# Mutating a minibinder against 1,4-dihydroxy-6-naphthoate synthase

The target is 1,4-dihydroxy-6-naphthoate synthase from Eubacteriales.

Target sequence: MYDDLYCKVFVDTDMDYEKLFALLINCIDGKKEAVNYIITEWCDISVQKNKEYNVEQYLLDSTDFLYWKYYLDIEPHNIEESQYIKNIANLLSCLKGCCKGVIIACDFEDEVNGMM

Starting binder: MIRFRRGDVEVRILPLGRRVFIVVDVPSEFGVRLSITDDGSRIIVTVEPDPDPDVEPPEGVRVRVSTSGNRTRYFFTVPRRLIDIDRLEVEIR

Folding the sequences together gives this model.
Amino acid sequence: MYDDLYCKVFVDTDMDYEKLFALLINCIDGKKEAVNYIITEWCDISVQKNKEYNVEQYLLDSTDFLYWKYYLDIEPHNIEESQYIKNIANLLSCLKGCCKGVIIACDFEDEVNGMM
Amino acid sequence: MIRFRRGDVEVRILPLGRRVFIVVDVPSEFGVRLSITDDGSRIIVTVEPDPDPDVEPPEGVRVRVSTSGNRTRYFFTVPRRLIDIDRLEVEIR
């Protein structure tokens, strides 16, 4: 039982923003709600360009995920906690299939990583 | 992003929404002891290299560790409610 189910997901990919947005909609069966916002029956996703992204820093160490191009902010709604965590793990698996790297930052990281 | 350096220790702080990321780079022989203290007027983040690698983060803080060459990088994820950036001070010991 976690007090906060908010999660941030960093994404390393060569895709431009529009392609990443389309991939996410496909991975989660979602609907565009606004320019940078996707909604499903069980979560909201905000898709952000990372202002800290810097090509030189990325080239120096591509594992430093705070310099990756994009991140997502995800909030649940209308879903039970254990099912939400499973759905997040499924989303990350889908993203990892198409992206160079995916890192989740949330209170339930160990459960998600264990399902992948 | 806010940067601090003392000797061989580098600290970066990046607030992103409801999380504050504190990244500590140290020589690989060290662990990192992180503590967060609120004295009413300031939030003091203390970073201490520790020769004992079995150092646990503060309650509510998660850590991810990455080693490359002779440097180890500790990524601490801190709930935003624990750190008021406007009152933040960093101490490297």
């Amino acid at each position: 039982m976690y007090d906060d189910l908010y999660c941030k997901v960093f994404v390393d990919t060569d895709m431009d923003y529009e392609k990443l947005f389309a991939l996410l909609i496909n991975c989660i069966d979602g609907k565009k709600e606004a320019v940078n916002y996707i909604i499903t029956e069980w979560c909201d996703i905000s898709v952000q360009k990372n202002k800290e992204y810097n090509v030189e820093q990325y080239l120096l160490d591509s594992t430093d995920f705070l310099y990756w191009k994009y991140y997502l902010d995800i909030e649940p709604h209308n879903i039970e906690e254990s099912q939400y965590i499973k759905n997040i793990a499924n989303l990350l698996s889908c993203l990892k299939g198409c992206c160079k790297g995916v890192i989740i930052a949330c209170d339930f990281e160990d459960e998600v990583n264990g399902m992948m | 992003m806010i940067r601090f350096r003392r000797g061989d220790v580098e600290v970066r702080i990046l607030p992103l929404g409801r999380r504050v990321f504190i990244v500590v780079d140290v020589p690989s022989e060290f662990g990192v002891r992180l503590s967060i203290t609120d004295d009413g007027s300031r939030i003091i983040v203390t970073v201490e290299p520790d020769p004992d690698p079995d150092v646990e983060p503060p309650e509510g803080v998660r850590v991810r560790v990455s080693t490359s060459g002779n440097r180890t990088r500790y990524f601490f994820t801190v709930p935003r409610r624990l750190i008021d950036i406007d009152r933040l001070e960093v101490e490297i010991r």

All structures and binding effects here come from computation, not from measurement.

## Binder strand 7 and the loop around position 16

Step 1 is F75R. The binder's F75, on strand 7, rests against the target's D64 and F65. The predicted consequence for complex formation is a gain, and the mutation enters the parent sequence. R75 still touches target F65, reaches A105, hydrogen-bonds to the I104 backbone and forms a salt bridge with E109. The site probably rewards a side chain that adds polar bonds while still covering F65.

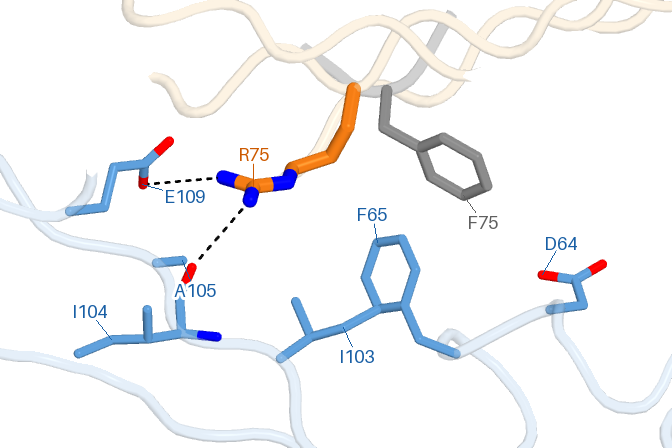
F75R, with the old side chain in gray, the new one in orange and target residues, including D64, F65, I104, A105 and E109, in blue. Here and below, any dashes link polar atoms that lie close in one sampled model; the description keeps to bonds found in a majority of the models.

Step 2 is L16E/T77H. The binder's loop residue L16 lies against target K8, F10 and Y71, while T77 on strand 7 only grazes target A105. The pair weakens predicted binding and is dropped. E16 makes little contact, whereas H77 meets target A105 and C106 and hydrogen-bonds to the C106 backbone. Losing the leucine's packing with nothing in its place may be the cost, but the two effects cannot be separated.

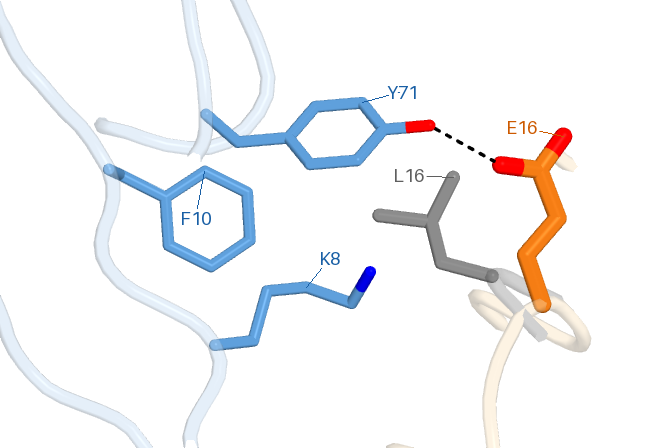
L16E beside target K8, F10 and Y71.

Step 3 is L16E/I44V/R75Y. Binder L16 covers target K8, F10 and Y71, I44 on strand 5 has no lasting target contact, and R75 engages target F65, I104, A105 and E109. The way I see it, this is a large gain for predicted binding, and all three mutations are kept. E16 now forms a salt bridge with target K51, and Y75 hydrogen-bonds to target D64 while leaning on F65 and L66. Tyrosine offers both an aromatic ring and a polar tip, which plausibly suits this patch, though no single mutation can take the credit.

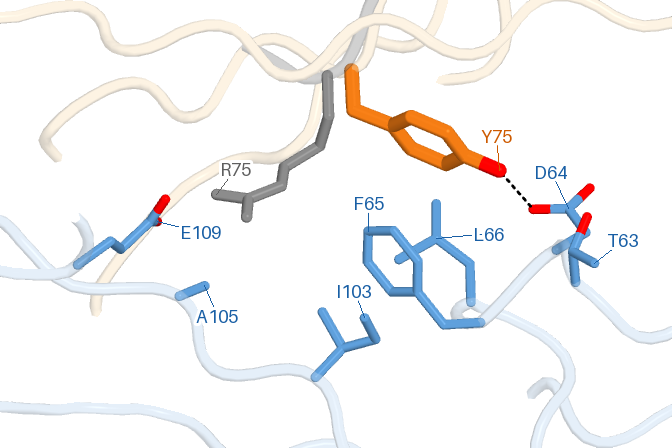
R75Y among target residues including D64, F65, L66 and E109.

## The binder's arginines and the patch around F21

Step 4 is M1A/R12K/R18T/R73N. Binder M1 touches target E52, L66 and Y67, and R12 on strand 2 bonds to target D64 and Y67. Loop residue R18 pairs with target D4 and E75 and lies on Y6, while R73 on strand 7 pairs with target D61 and D64. The set is predicted to strongly disfavor complex formation and is discarded. The binder cannot be placed reliably, so there are no new contacts to read. I suspect that removing positive charges from two separate acidic patches costs too much.

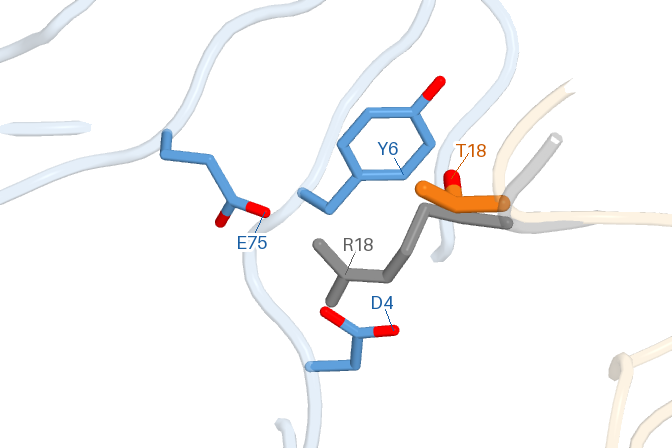
R18T, laid onto the parent sequence's pose, near target D4, Y6 and E75.

Step 5 is E16I/F21L/R62I. Binder E16 pairs with target K51, F21 on strand 3 nestles among target K8, F10, L66 and A105, and R62 on strand 6 engages target C106, D107, E109 and D110. These mutations leave a much weaker predicted binder, so the parent sequence stands. No dependable bound arrangement emerges. Leucine may underfill the ring's space, and neither isoleucine can form a salt bridge, but any of the three could be responsible.

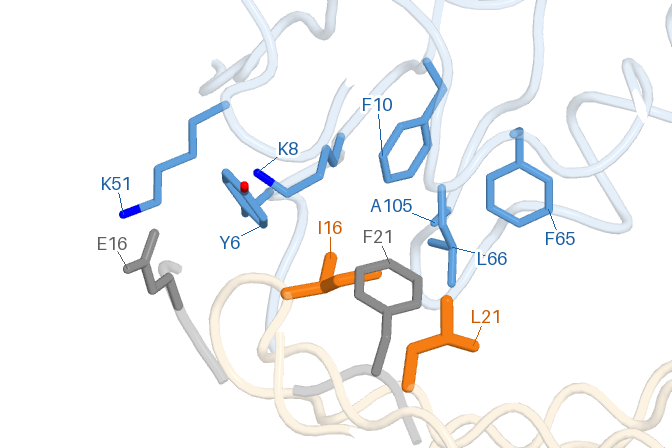
F21L and E16I with target residues including K8, F10, K51, L66 and A105.

## Binder strands 6 and 7 and positions outside the contact face

Step 6 is S68V/T77H. In the current parent sequence, neither S68 on strand 6 nor T77 holds a consistent target contact. For complex formation, the computed result is a gain, and both mutations carry forward. V68 only brushes target D61, while H77 sits on target A105 and hydrogen-bonds to E109, which loses its salt bridge to binder R62. The histidine looks the likelier contributor, but it was also part of the loss in step 2, so any benefit may depend on the accompanying mutations.

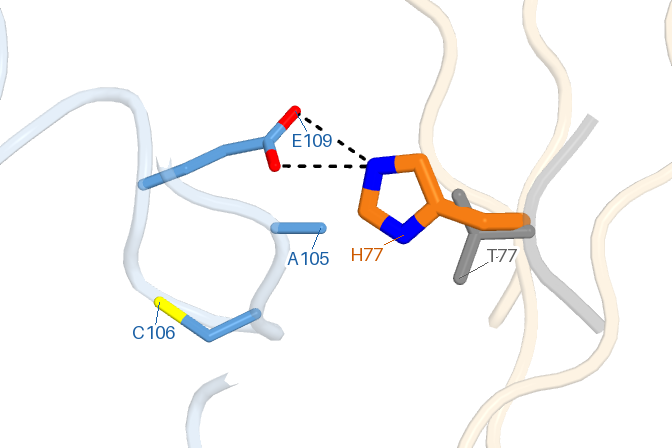
T77H next to target A105, C106 and E109.

Step 7 is R73K, at the binder arginine that pairs with target D61 and D64. It leaves predicted binding essentially unchanged and is not adopted. K73 makes the same salt bridges, suggesting that positive charge matters more here than the shape of the group carrying it.

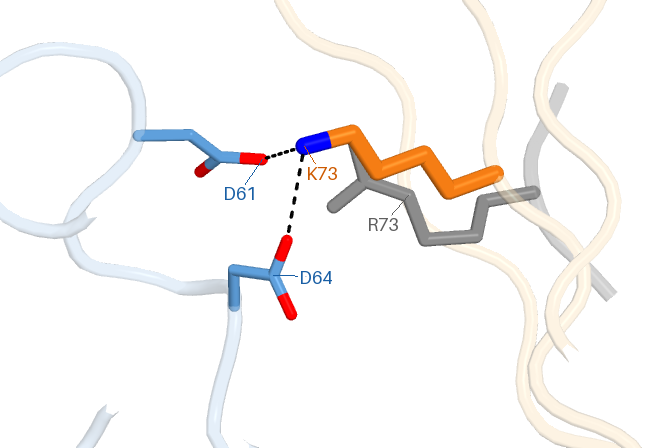
R73K facing target D61 and D64.

Step 8 is L34V/I43V/E56D, on binder strand 4, strand 5 and a loop, respectively. None of these residues stays in contact with the target. I read the prediction as a non-event for binding, and the parent sequence stays. The replacements do not engage the target either, which probably explains why such conservative changes matter little.

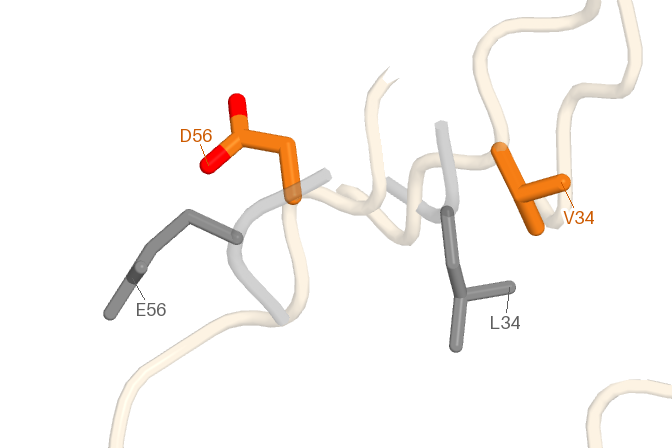
L34V and E56D, with no target residue near enough to draw.

Step 9 is T37S/D38E/R42K/R73K. Binder loop residues T37 and D38 and strand 5 residue R42 are off the interface, while R73 pairs with target D61 and D64. The combination is predicted to favor complex formation and becomes the parent sequence. K73 keeps those salt bridges, and the other three still make no lasting contact. Nearby, binder S66 gains a hydrogen bond to target T63. The same contact shifts came with R73K alone, without a gain, so the contacts do not explain this result.

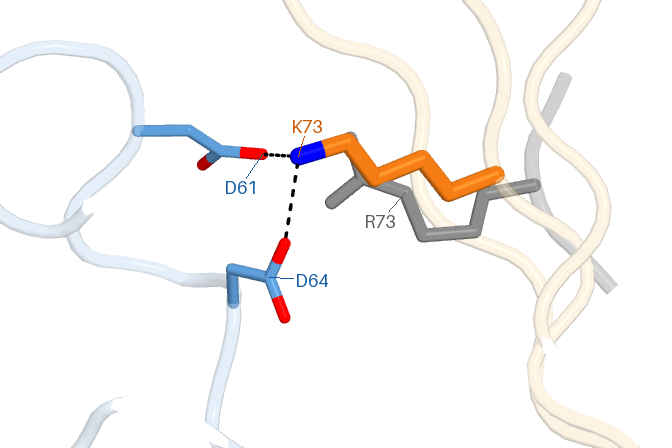
R73K with the target's D61 and D64.

Step 10 is E56D/S66V. Binder E56 has no regular target partner, and S66 on strand 6 hydrogen-bonds to target T63. The result is about as good a binder in the prediction, and neither mutation is kept. D56 stays out of contact and V66 only skims T63, so the serine's hydrogen bond seems dispensable.

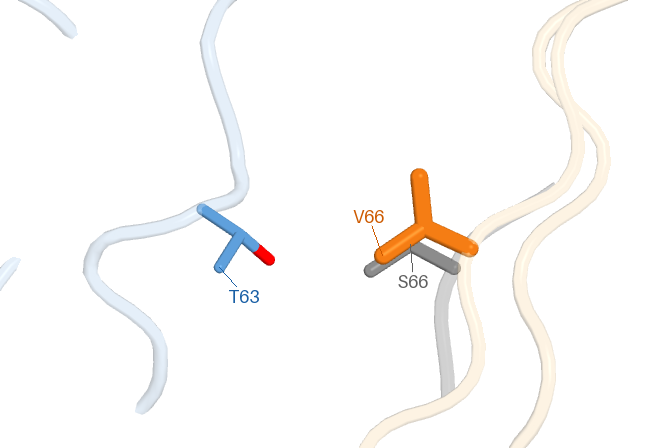
S66V beside target T63.

## Binder residues 16 to 21, position 77 and the periphery

Step 11 is E16Q/R18M/R19E/F21T. In this parent sequence, E16 sits near the like-charged target E52, and R18 holds target D4, Y6 and E75. On strand 3, R19 touches target Y6 and C106 and pairs with D107, while F21 contacts target F10, F65, L66 and A105. The modelled consequence for complex formation is a large loss, and the set is rejected. No trustworthy placement is found for the binder. Likely contributors are the missing aromatic ring and the removal of two positive charges, one of them reversed, opposite an acidic surface.

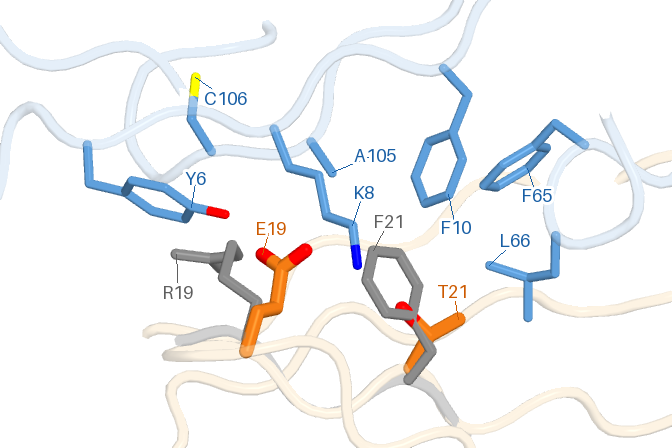
F21T and R19E, laid onto the parent sequence's pose, with target residues including Y6, F10, F65, L66 and C106.

Step 12 is R18N/H77K. Binder R18 bridges target D4 and E75 beside Y6, and H77 rests on target A105 and C106 with a hydrogen bond to E109. The pair sharply weakens predicted binding and is dropped. N18 still touches Y6 and hydrogen-bonds to D4, but the salt bridges are gone, and binder R19 slips off Y6. K77 pairs with target E109 and bonds to the I104 backbone. My guess is that these new bonds cannot repay the loss of the arginine, the histidine ring or both.

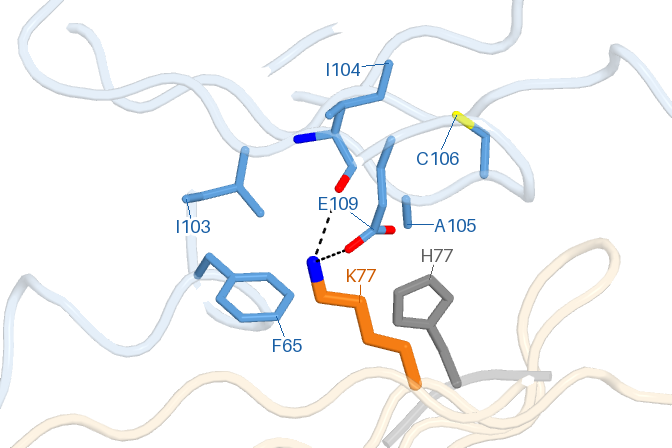
H77K among target residues including I104, A105, C106 and E109.

Step 13 is S66V alone, at the binder serine that hydrogen-bonds to target T63. To me, the computed outcome is a non-event for binding, and serine stays. Valine again makes only glancing contact with T63, supporting the inference that this hydrogen bond adds little.

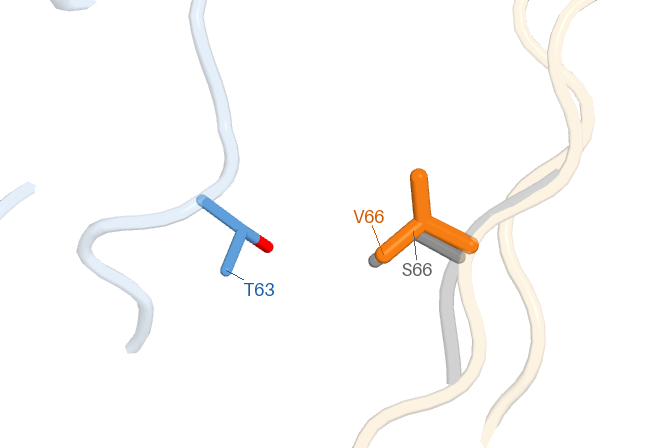
S66V and the target's T63.

Step 14 is P49L/N70D/I85L, at three binder loop residues with no persistent target contact. The set is expected to strongly disfavor complex formation and is not kept. The new residues also stay off the target. Elsewhere, binder R19 loses target Y6 and C106, while binder L14 and Y75 pick up target L66. Direct contacts do not explain the loss, though altered loop shape could be shifting how the binder sits.

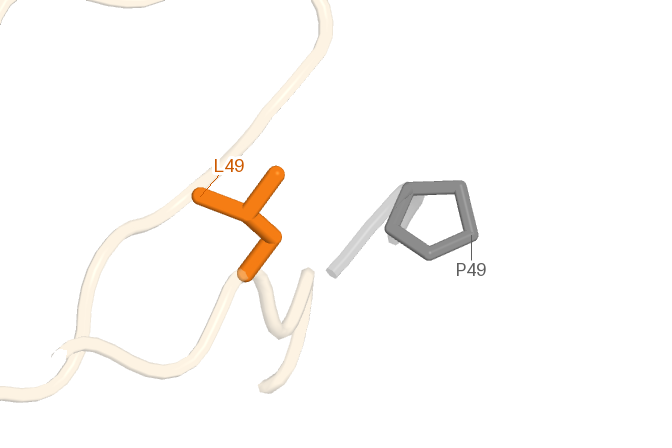
P49L, with the old binder laid onto the new pose and no target residue close enough to show.

Step 15 is R3H/E16M/S66R/H77K. Binder R3 on strand 1 hydrogen-bonds to target Y67, E16 lies near target E52, S66 bonds to target T63, and H77 engages target A105, C106 and E109. The mutations leave a far weaker predicted binder and are discarded. H3 loses hold of the target, although M16 reaches target F10 and Y71, R66 keeps a bond to T63, and K77 pairs with E109 while touching A105 and C106. Binder R19 again loses Y6 and C106. The losses at positions 3 and 19 may outweigh the additions. H77K also appeared in the step 12 loss, but it is not isolated in either case.

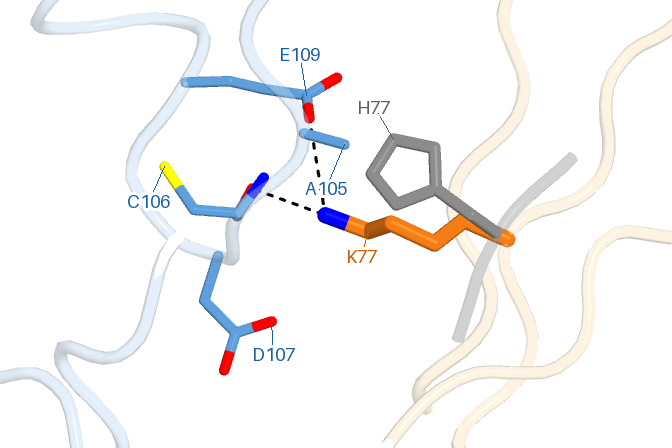
H77K near target A105, C106, D107 and E109.

Step 16 is E16D/R18K. Binder E16 neighbors target E52, and R18 pairs with target D4 and E75 while lying on Y6. For complex formation, the prediction is a large loss, so the parent sequence is retained. Yet D16 gains a salt bridge to target K8, and K18 keeps the arginine's partners. The contacts do not account for the loss. Side-chain length or arginine's broad, flat charged group may matter in this loop.

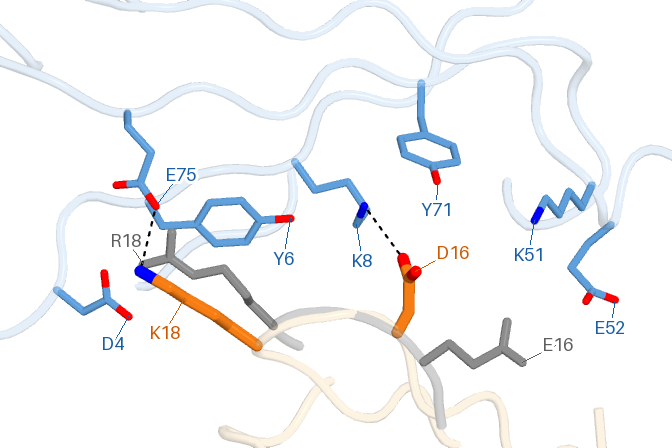
R18K and E16D with target residues including D4, Y6, K8, E52 and E75.

## The interface as a whole

The best design is the one from step 9, with much better predicted binding than the start. It carries L16E/T37S/D38E/R42K/I44V/S68V/R73K/F75Y/T77H.

Final binder: MIRFRRGDVEVRILPEGRRVFIVVDVPSEFGVRLSISEDGSKIVVTVEPDPDPDVEPPEGVRVRVSTVGNRTKYYFHVPRRLIDIDRLEVEIR

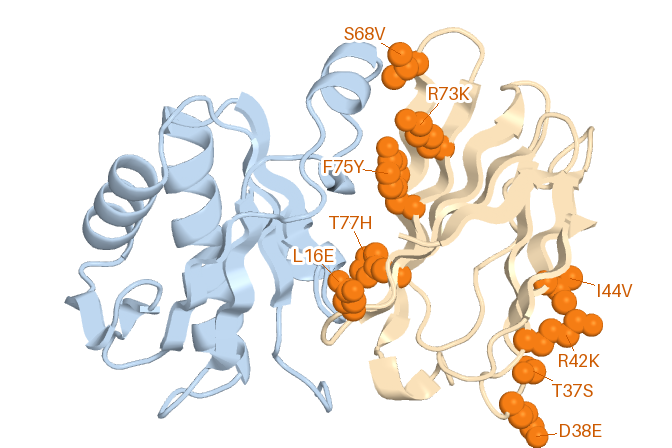
The final complex, with the target in pale blue, the binder in pale orange and side chains that differ from the start as orange spheres.

The predictions favor a binder with an aromatic center surrounded by positive charge. Binder F21 covers target F10, F65, L66 and A105. Beside it, position 75 appears to want a side chain that combines contact with target F65 and a polar group, with tyrosine in the best design. Histidine at 77 covers target A105 and C106 and bonds to E109.

Around that center, the binder's basic residues meet the target's acids: R18 with D4 and E75, R19 with D107, R62 with D110, R12 with D64, and either lysine or arginine at 73 with D61 and D64. Binder position 66 accepts serine or valine about equally.

The predictions argue against replacing binder E16, R18, F21 or H77. Every variant that does so fares much worse, although each carries more than one mutation, and E16 has no clearly favorable contact in the final design. They also favor keeping binder R19 against target Y6, and they caution against assuming that a charge-preserving swap or a loop mutation outside the interface is harmless.